# Shaping a minibinder against a PD(D/E)XK endonuclease domain-containing protein

The target was a PD(D/E)XK endonuclease domain-containing protein. Its site combined a helical face, bearing both hydrophobic and charged side chains, with neighboring strands and loops.

Target sequence: MSYDPAIVGRYGKLVELWATDRYPLTLDYPVVDGLKFDASDEDGRPWDVKGSMVNGVRPTFKFWEDQHETLADADGGYALVWYRAEGREITVVSSRTVHARDLEITNWTNPGETHYRSHSQEAQISAERIRT

Starting minibinder, 94 residues: DEPIEIDGDSPEFLARLAAGELTVELAIRSEDGRDAILFLPATDGTEHVRPVTIPPFLEELAEVSPAAAARVRAAIRAGRPVRLRGLRFRRRPR

A model of the two together, with the target as the first chain:
């Protein structure tokens, strides 16, 4: 299934708004070690909000090694949200939080040579394997 | 009594909301109070998330039920989230 990039960006924003309403996170876009994240927890630790569209064949979450290491060092984490896309809206199916230190990622790879984040390794993890 | 899933762009949604047949929550998401998110819980544990701009949303709601629209305005002035089934108020999560 193919989606307009602008609509996909809108789904990401809705996920951020949902997650920061349901978890004790503030959507204040903190900068830590030169990296921008989505939210801060009640202790001021950085958190990133990630959505996975379950409309597809194999939903995944994408991670960047520099962000992951920074979150782990700061004892922050991820708010992970599984959602269905429905036109201009989303339906949240499931969610969880996980501290970066508790999420082991071992399949780091180089992104494509033209990717805007080519200086950092990436990993994609099956959303179904993360769900509890 | 229980949230249901409906087409979010349909006049049916507004009519059922005004009639009190849906449980929804409205959370204000901007500093100027113009943008909000409707949360529409379903019985299967999923939750619809619909962005709204408050002035046009209230105009549309008032066409179906001025009383429901007045309840939303009162809750907004009081700084509280609103539930539109049986006039319940939702406190913002801490």
């Amino acid at each position: 299934m193919s989606y307009d990039p602008a609509i996909v960006g809108r789904y990401g924003k809705l996920v951020e708004l949902w997650a920061t309403d349901r978890y004790p996170l503030t959507l204040d876009y903190p900068v830590v070690d030169g990296l921008k994240f989505d939210a801060s927890d009640e202790d001021g630790r950085p958190w990133d909000v990630k959505g996975s569209m379950v409309n597809g064949v194999r939903p995944t979450f994408k991670f960047w090694e520099d962000q992951h290491e920074t979150l782990a060092d700061a004892d922050g984490g991820y708010a992970l949200v599984w959602y269905r896309a429905e036109g201009r809206e989303i339906t949240v199916v499931s969610s969880r939080t996980v501290h970066a230190r508790d999420l082991e990622i071992t399949n780091w790879t180089n992104p494509g040579e033209t990717h805007y984040r080519s200086h950092s390794q990436e990993a994609q993890i099956s959303a179904e394997r993360i769900r509890t | 009594d229980e949230p249901i899933e409906i087409d979010g762009d349909s006049p049916e949604f507004l009519a059922r909301l005004a009639a009190g047949e849906l449980t929804v929550e409205l959370a204000i998401r901007s500093e100027d109070g113009r943008d909000a998110i409707l949360f529409l819980p379903a019985t299967d544990g999923t939750e619809h998330v619909r962005p709204v701009t408050i002035p046009p949303f209230l105009e549309e709601l008032a066409e179906v039920s001025p009383a429901a629209a007045a309840r939303v305005r009162a809750a907004i002035r009081a700084g509280r989230p609103v539930r539109l089934r049986g006039l319940r108020f939702r406190r913002r999560p801490r």

Every structure and outcome here was computed, and none was tested experimentally. A script chose the binder substitutions, and each variant was built on and compared with the best design so far, the incumbent.

## 1. p.Arg50Val

Binder Arg50, in strand 4, had no assignable contacts because the starting design lacked a reliable pose. The p.Arg50Val variant's predicted affinity for the target decreased. Its placement was also uncertain, leaving the decline unexplained.

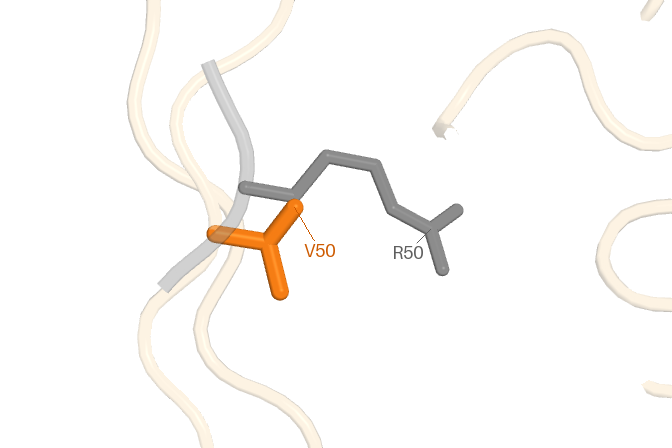
The p.Arg50Val site with the old binder overlaid on the new pose, old side chain gray and new orange, with no target residue (otherwise blue) close enough to draw. Each close-up shows one of several predicted models, with close polar atoms joined by dashes; only those that persist from model to model count as bonds in the text.

## 2. p.Arg50Trp and p.Pro93Ala

Neither binder Arg50 nor loop residue Pro93 had an identifiable partner. Think of p.Arg50Trp with p.Pro93Ala as a predicted downgrade to binding. No trustworthy pose emerged, and the starting design stayed.

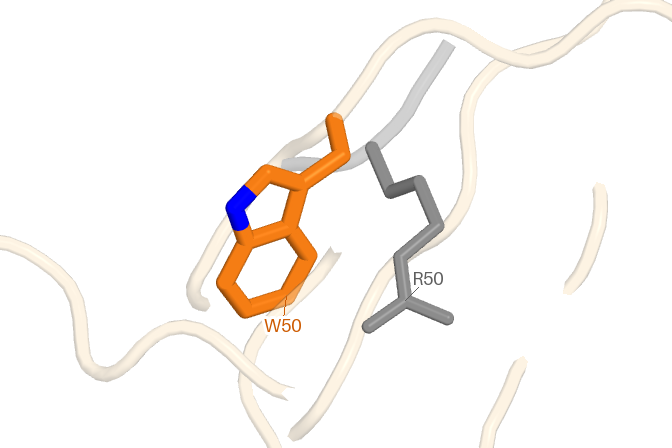
The p.Arg50Trp site, old binder overlaid on the new pose, with no target residue nearby.

## 3. p.Ile4Tyr and p.Arg85Pro

Binder Ile4, in strand 1, and Arg85, in a loop, likewise had no defined contacts. Together, p.Ile4Tyr and p.Arg85Pro yielded a binder predicted to grip the target more firmly than the incumbent, and both were kept.

A credible pose appeared, yet neither new residue touched the target consistently. Proline may have stiffened its loop, but the two effects could not be separated.

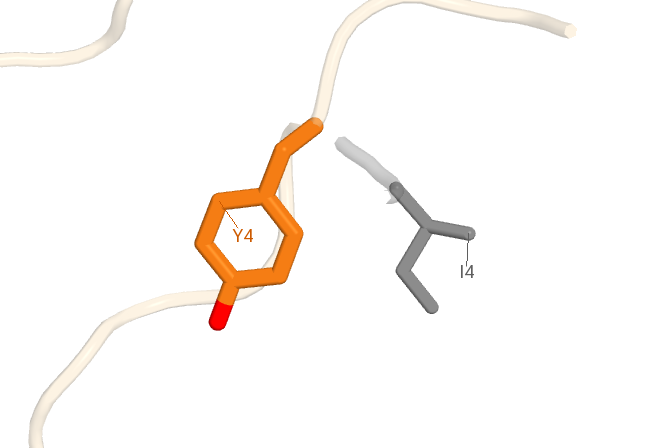
The p.Ile4Tyr site, with no target residue nearby.

## 4. p.Pro51Asn

Binder Pro51, in strand 4, rested against target Leu14. Introducing p.Pro51Asn brought a large decline in predicted binding. The pose became uncertain, perhaps because flexible, polar asparagine replaced a rigid ring suited to a hydrophobic neighbor.

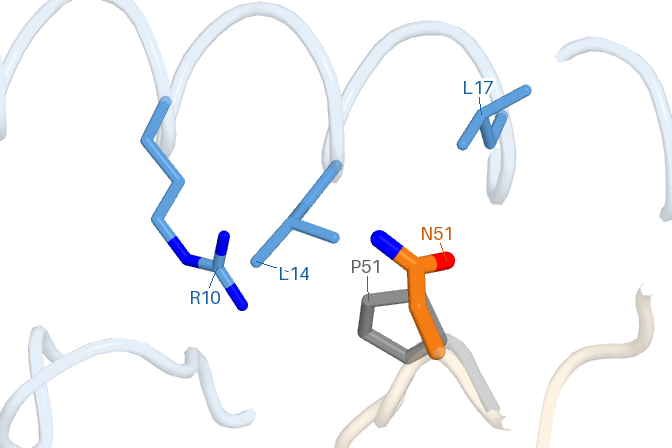
The p.Pro51Asn substitution overlaid on the earlier pose, with target Arg10, Leu14 and Leu17.

## 5. p.Glu25Met and p.Ile37Phe

Binder Glu25, in strand 2, formed a salt bridge with target Arg22, while Ile37, in binder strand 3, lay against target Leu17. The predicted effect of p.Glu25Met with p.Ile37Phe was much weaker binding. No dependable pose remained, possibly through lost charge pairing or crowding by the larger ring.

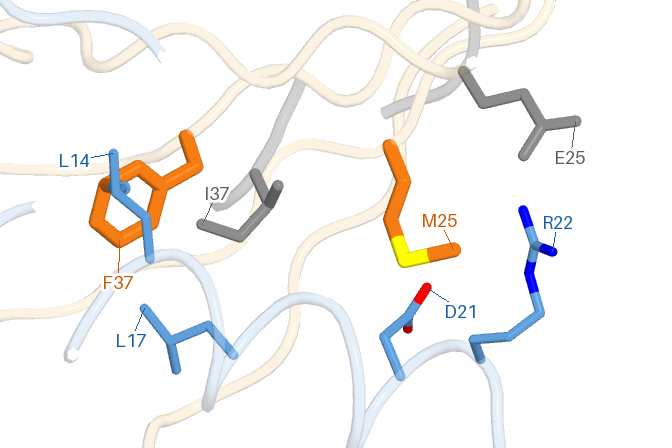
The p.Ile37Phe and p.Glu25Met substitutions, with target Leu14, Leu17, Asp21 and Arg22.

## 6. p.Ala27Ser and p.Arg90Gln

Binder Ala27, in strand 2, grazed target Asp21. Binder Arg90, in strand 5, formed a salt bridge with that aspartate, close to the like charge of target Arg22. The computed binding verdict on this pair: sharply worsened. The binder could no longer be placed reliably, and neutralizing its arginine was one plausible cause.

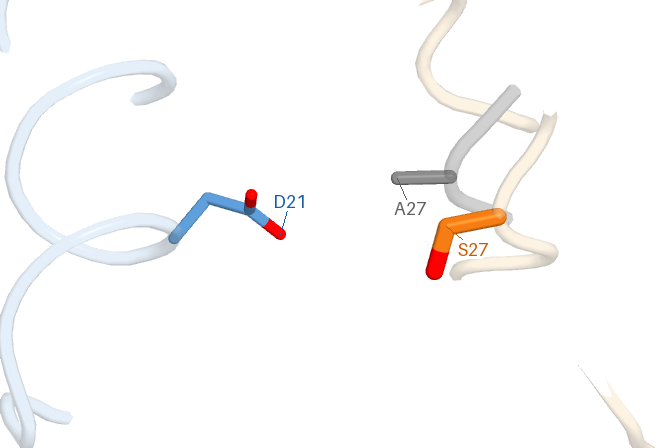
The p.Ala27Ser substitution overlaid on the earlier pose, with target Asp21.

## 7. p.Glu25Lys and p.Thr46Ile

Binder Glu25 paired with target Arg22, and Thr46, in binder strand 4, sat against target Thr91 and Val93. This variant's predicted affinity decreased steeply, and its pose was unresolved. Lysine may have repelled the arginine, although the bulkier isoleucine could also have interfered.

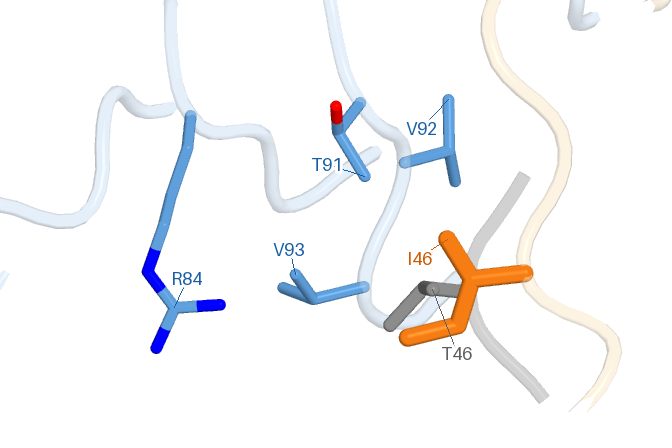
The p.Thr46Ile substitution, with target Arg84, Thr91, Val92 and Val93.

## 8. p.Phe39His and p.Val49Met

Binder Phe39, in strand 3, leaned on target Trp18 and Asp21. Binder Val49, in strand 4, touched target Trp18 and Ile90, sharing a backbone hydrogen bond with the latter. Think of these substitutions as a major downgrade to modelled binding.

No convincing pose survived. A more polar ring or a longer, floppier side chain may have spoiled the fit around the tryptophan.

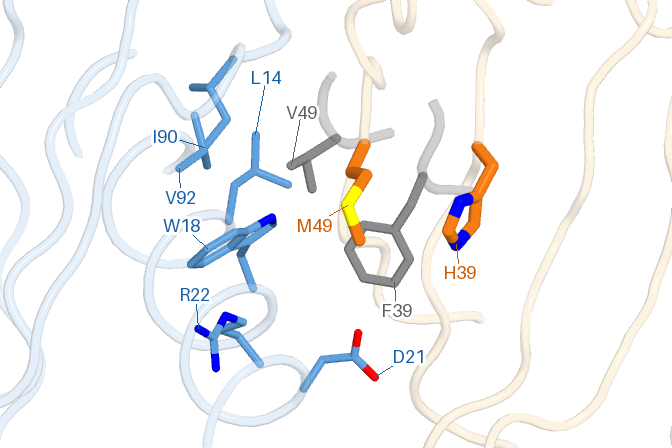
The p.Val49Met and p.Phe39His substitutions, with target residues including Trp18, Asp21 and Ile90.

## 9. p.Arg50Lys and p.Arg90Lys

Binder Arg50 lay along target Glu89 in a salt bridge, and binder Arg90 paired with target Asp21. The lysines yielded a binder expected to grip less firmly than the incumbent. Its placement was uncertain despite the unchanged charge, suggesting that arginine's reach or hydrogen bonding mattered at one or both positions.

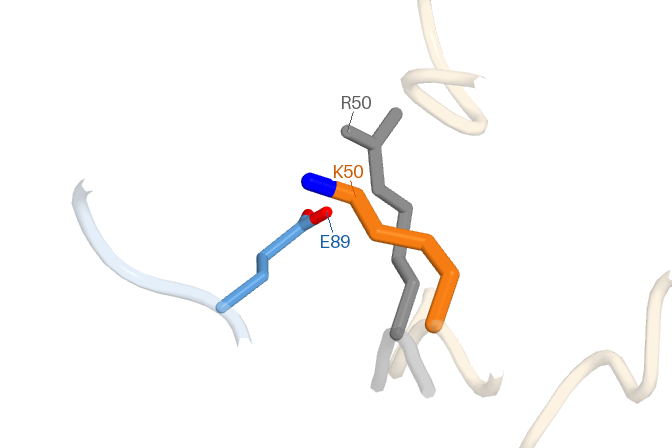
The p.Arg50Lys substitution overlaid on the earlier pose, with target Glu89.

## 10. p.Glu47Gln

Binder Glu47, in strand 4, made a hydrogen bond to target Trp18, a salt bridge to target Arg22 and a backbone hydrogen bond with target Val92. Introducing p.Glu47Gln produced a steep decline in predicted binding, with no reliable pose. Glutamine is nearly the same shape, so the negative charge probably mattered.

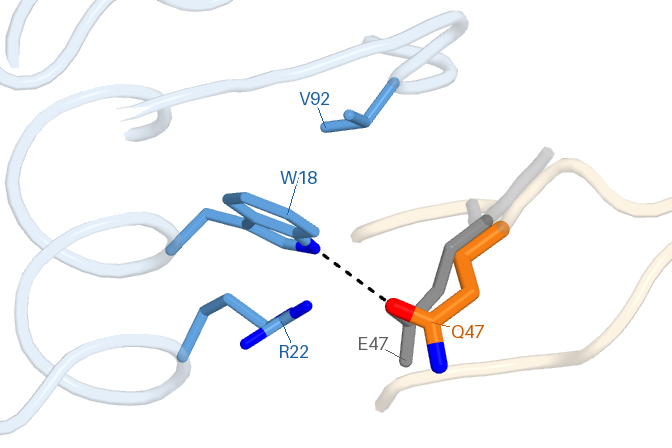
The p.Glu47Gln substitution, with target Trp18, Arg22 and Val92.

## 11. p.Leu26Arg

Binder Leu26, in strand 2, had no lasting target contact. The predicted effect of p.Leu26Arg was much stronger binding, making this the incumbent.

The arginine formed a salt bridge with target Asp21, and the pose shifted. Binder Tyr4 now met target Arg10, while binder Ile6 touched target Arg88 and binder Asp7 made a backbone hydrogen bond to it. Binder Glu25, Arg29 and Ile37 lost their respective contacts with target Arg22, Thr20 and Leu17. The new charge pair plausibly anchored a better overall fit.

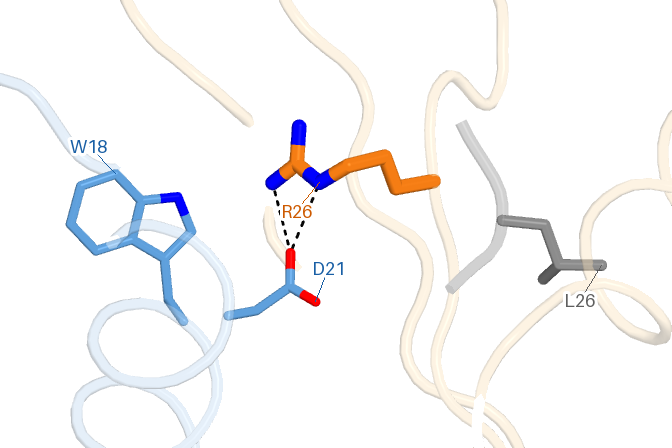
The p.Leu26Arg substitution, with target Trp18 and Asp21.

## 12. p.Arg34Asp and p.Thr53Val

Neither binder Arg34, in a loop, nor Thr53, in strand 4, consistently reached the target. The computed binding verdict on this pair: improved. Both substitutions were carried forward.

The new residues made no steady contacts either, though binder His48 gained packing against target Thr91. The benefit may have been indirect, through overall charge or valine's preference for strands.

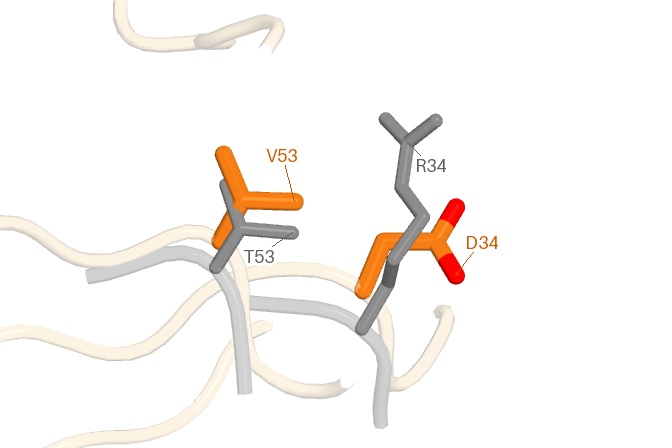
The p.Arg34Asp and p.Thr53Val sites, with no target residue nearby.

## 13. p.His48Phe

Binder His48, in strand 4, packed against target Thr91 and hydrogen-bonded to it. The p.His48Phe variant's predicted affinity decreased greatly. Its pose was unresolved, hinting that an entirely nonpolar ring suited this spot poorly.

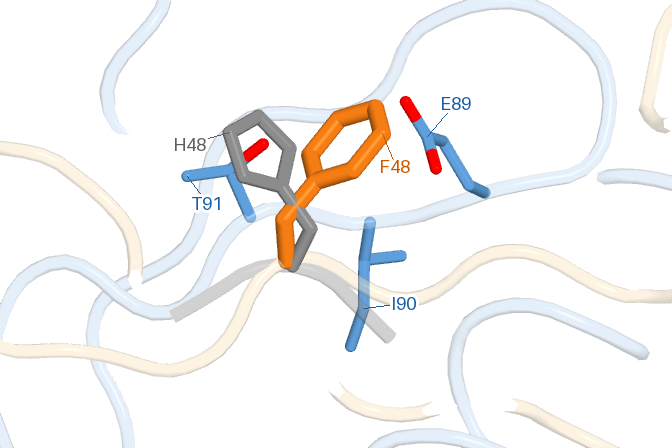
The p.His48Phe substitution overlaid on the earlier pose, with target Glu89, Ile90 and Thr91.

## 14. p.Leu87Arg

Binder loop residue Leu87 nestled against target Arg10, Lys13 and Leu14. Think of p.Leu87Arg as a severe downgrade to predicted binding. The arginine found no stable contact, probably because it traded hydrophobic packing for a positive charge beside positive neighbors.

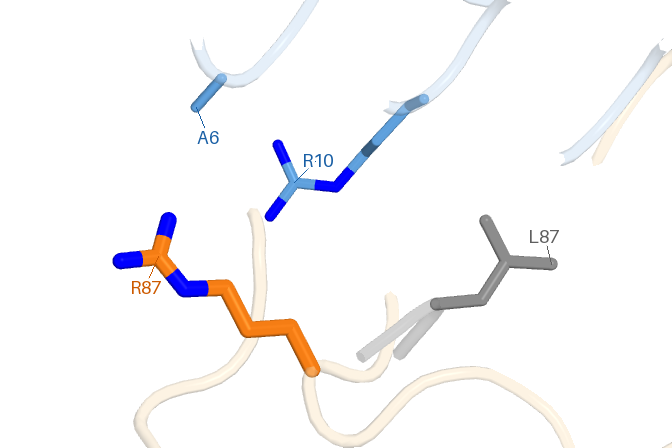
The p.Leu87Arg site, old binder overlaid on the new pose, with target Ala6 and Arg10.

## 15. p.His48Tyr

The incumbent's His48 offered target Thr91 both packing and a hydrogen bond. Here p.His48Tyr yielded a binder predicted to grip about as firmly, and histidine stayed.

Tyrosine kept the packing without the hydrogen bond, so that bond appeared dispensable. Its polar hydroxyl may have set it apart from phenylalanine, though the contacts did not show how.

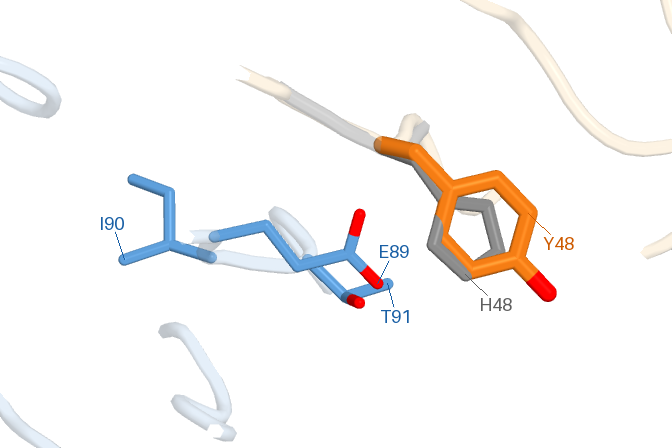
The p.His48Tyr substitution, with target Glu89, Ile90 and Thr91.

## 16. p.Gly8Thr and p.Arg26Ser

Binder loop residue Gly8 brushed target Arg88, while binder Arg26 paired with target Asp21. Introducing these substitutions gave a large decline in modelled binding and no dependable pose. Serine could not replace the salt bridge, a likely cause, though losing glycine's flexibility may have contributed.

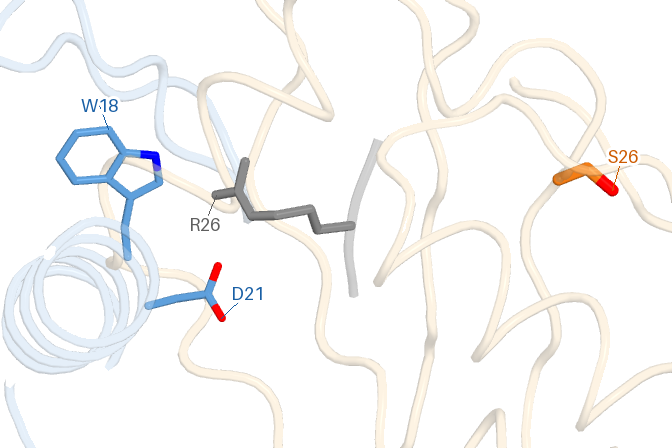
The p.Arg26Ser substitution overlaid on the earlier pose, with target Trp18 and Asp21.

## 17. p.Ile6Arg and p.Asp7Glu

Binder Ile6, in strand 1, rested on target Arg88, which binder loop residue Asp7 held through a backbone hydrogen bond. The predicted effect of this pair was weaker binding.

Both new residues only skimmed target Arg88, which also lost its packing with binder Arg50 and its backbone hydrogen bond from binder Pro51. Binder His48 stopped packing against target Thr91. Repulsion from the added arginine may have loosened this region.

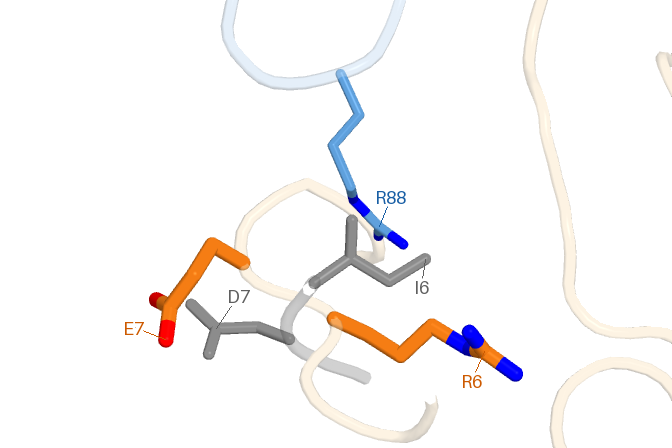
The p.Asp7Glu and p.Ile6Arg substitutions, with target Arg88.

## 18. p.Asp7Glu and p.Arg26Leu

Binder Asp7 made its backbone hydrogen bond to target Arg88, and binder Arg26 its salt bridge to target Asp21. The computed binding verdict on this pair: greatly worsened. No reliable pose remained. Restoring leucine probably undid the earlier gain, although p.Asp7Glu was never tested alone.

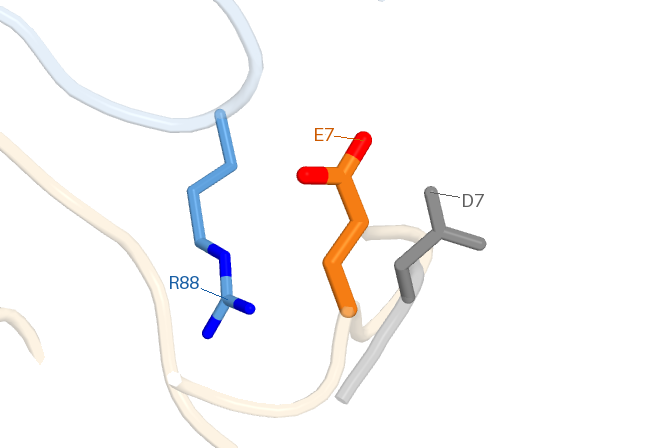
The p.Asp7Glu substitution overlaid on the earlier pose, with target Arg88.

## The final design and what the target wanted

Variant 12 was the overall best, with a confidently modelled interface and far better predicted binding than the start. It carried p.Ile4Tyr, p.Leu26Arg, p.Arg34Asp, p.Thr53Val and p.Arg85Pro.

Final sequence: DEPYEIDGDSPEFLARLAAGELTVERAIRSEDGDDAILFLPATDGTEHVRPVVIPPFLEELAEVSPAAAARVRAAIRAGRPVRLPGLRFRRRPR

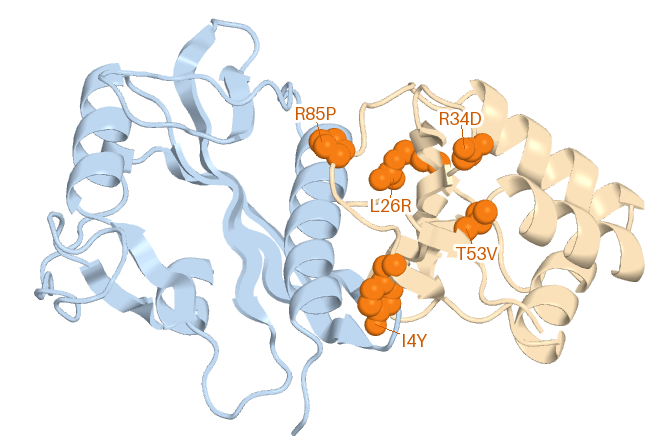
The final complex, target pale blue and binder pale orange, with side chains that differ from the start as orange spheres.

The predictions favored a binder strand paired with the target's own, joining the backbones of binder Glu47 and Val49 to target Val92 and Ile90. Along that binder strand, they preferred an acid at 47, histidine or tyrosine at 48, arginine at 50 facing target Glu89, and proline at 51.

On the helical face, the favored design placed hydrophobic binder residues Ile28, Ile37, Phe39, Val49, Leu84 and Leu87 over target Leu14, Leu17 and Trp18, with the rings of binder Tyr4 and Phe89 against target Arg10. Binder Arg26, the clearest single gain, joined binder Arg80 in pairing with target Asp21. Target Arg88 received packing from binder Ile6 and a salt bridge from binder Asp9.

The predictions argued against neutralizing binder Glu47, or placing phenylalanine at 48, asparagine at 51 or arginine at 87. Less certainly, because those substitutions came in pairs, they also discouraged removing binder Arg26, disturbing the packing around target Trp18, and adding positive charge beside target Arg88.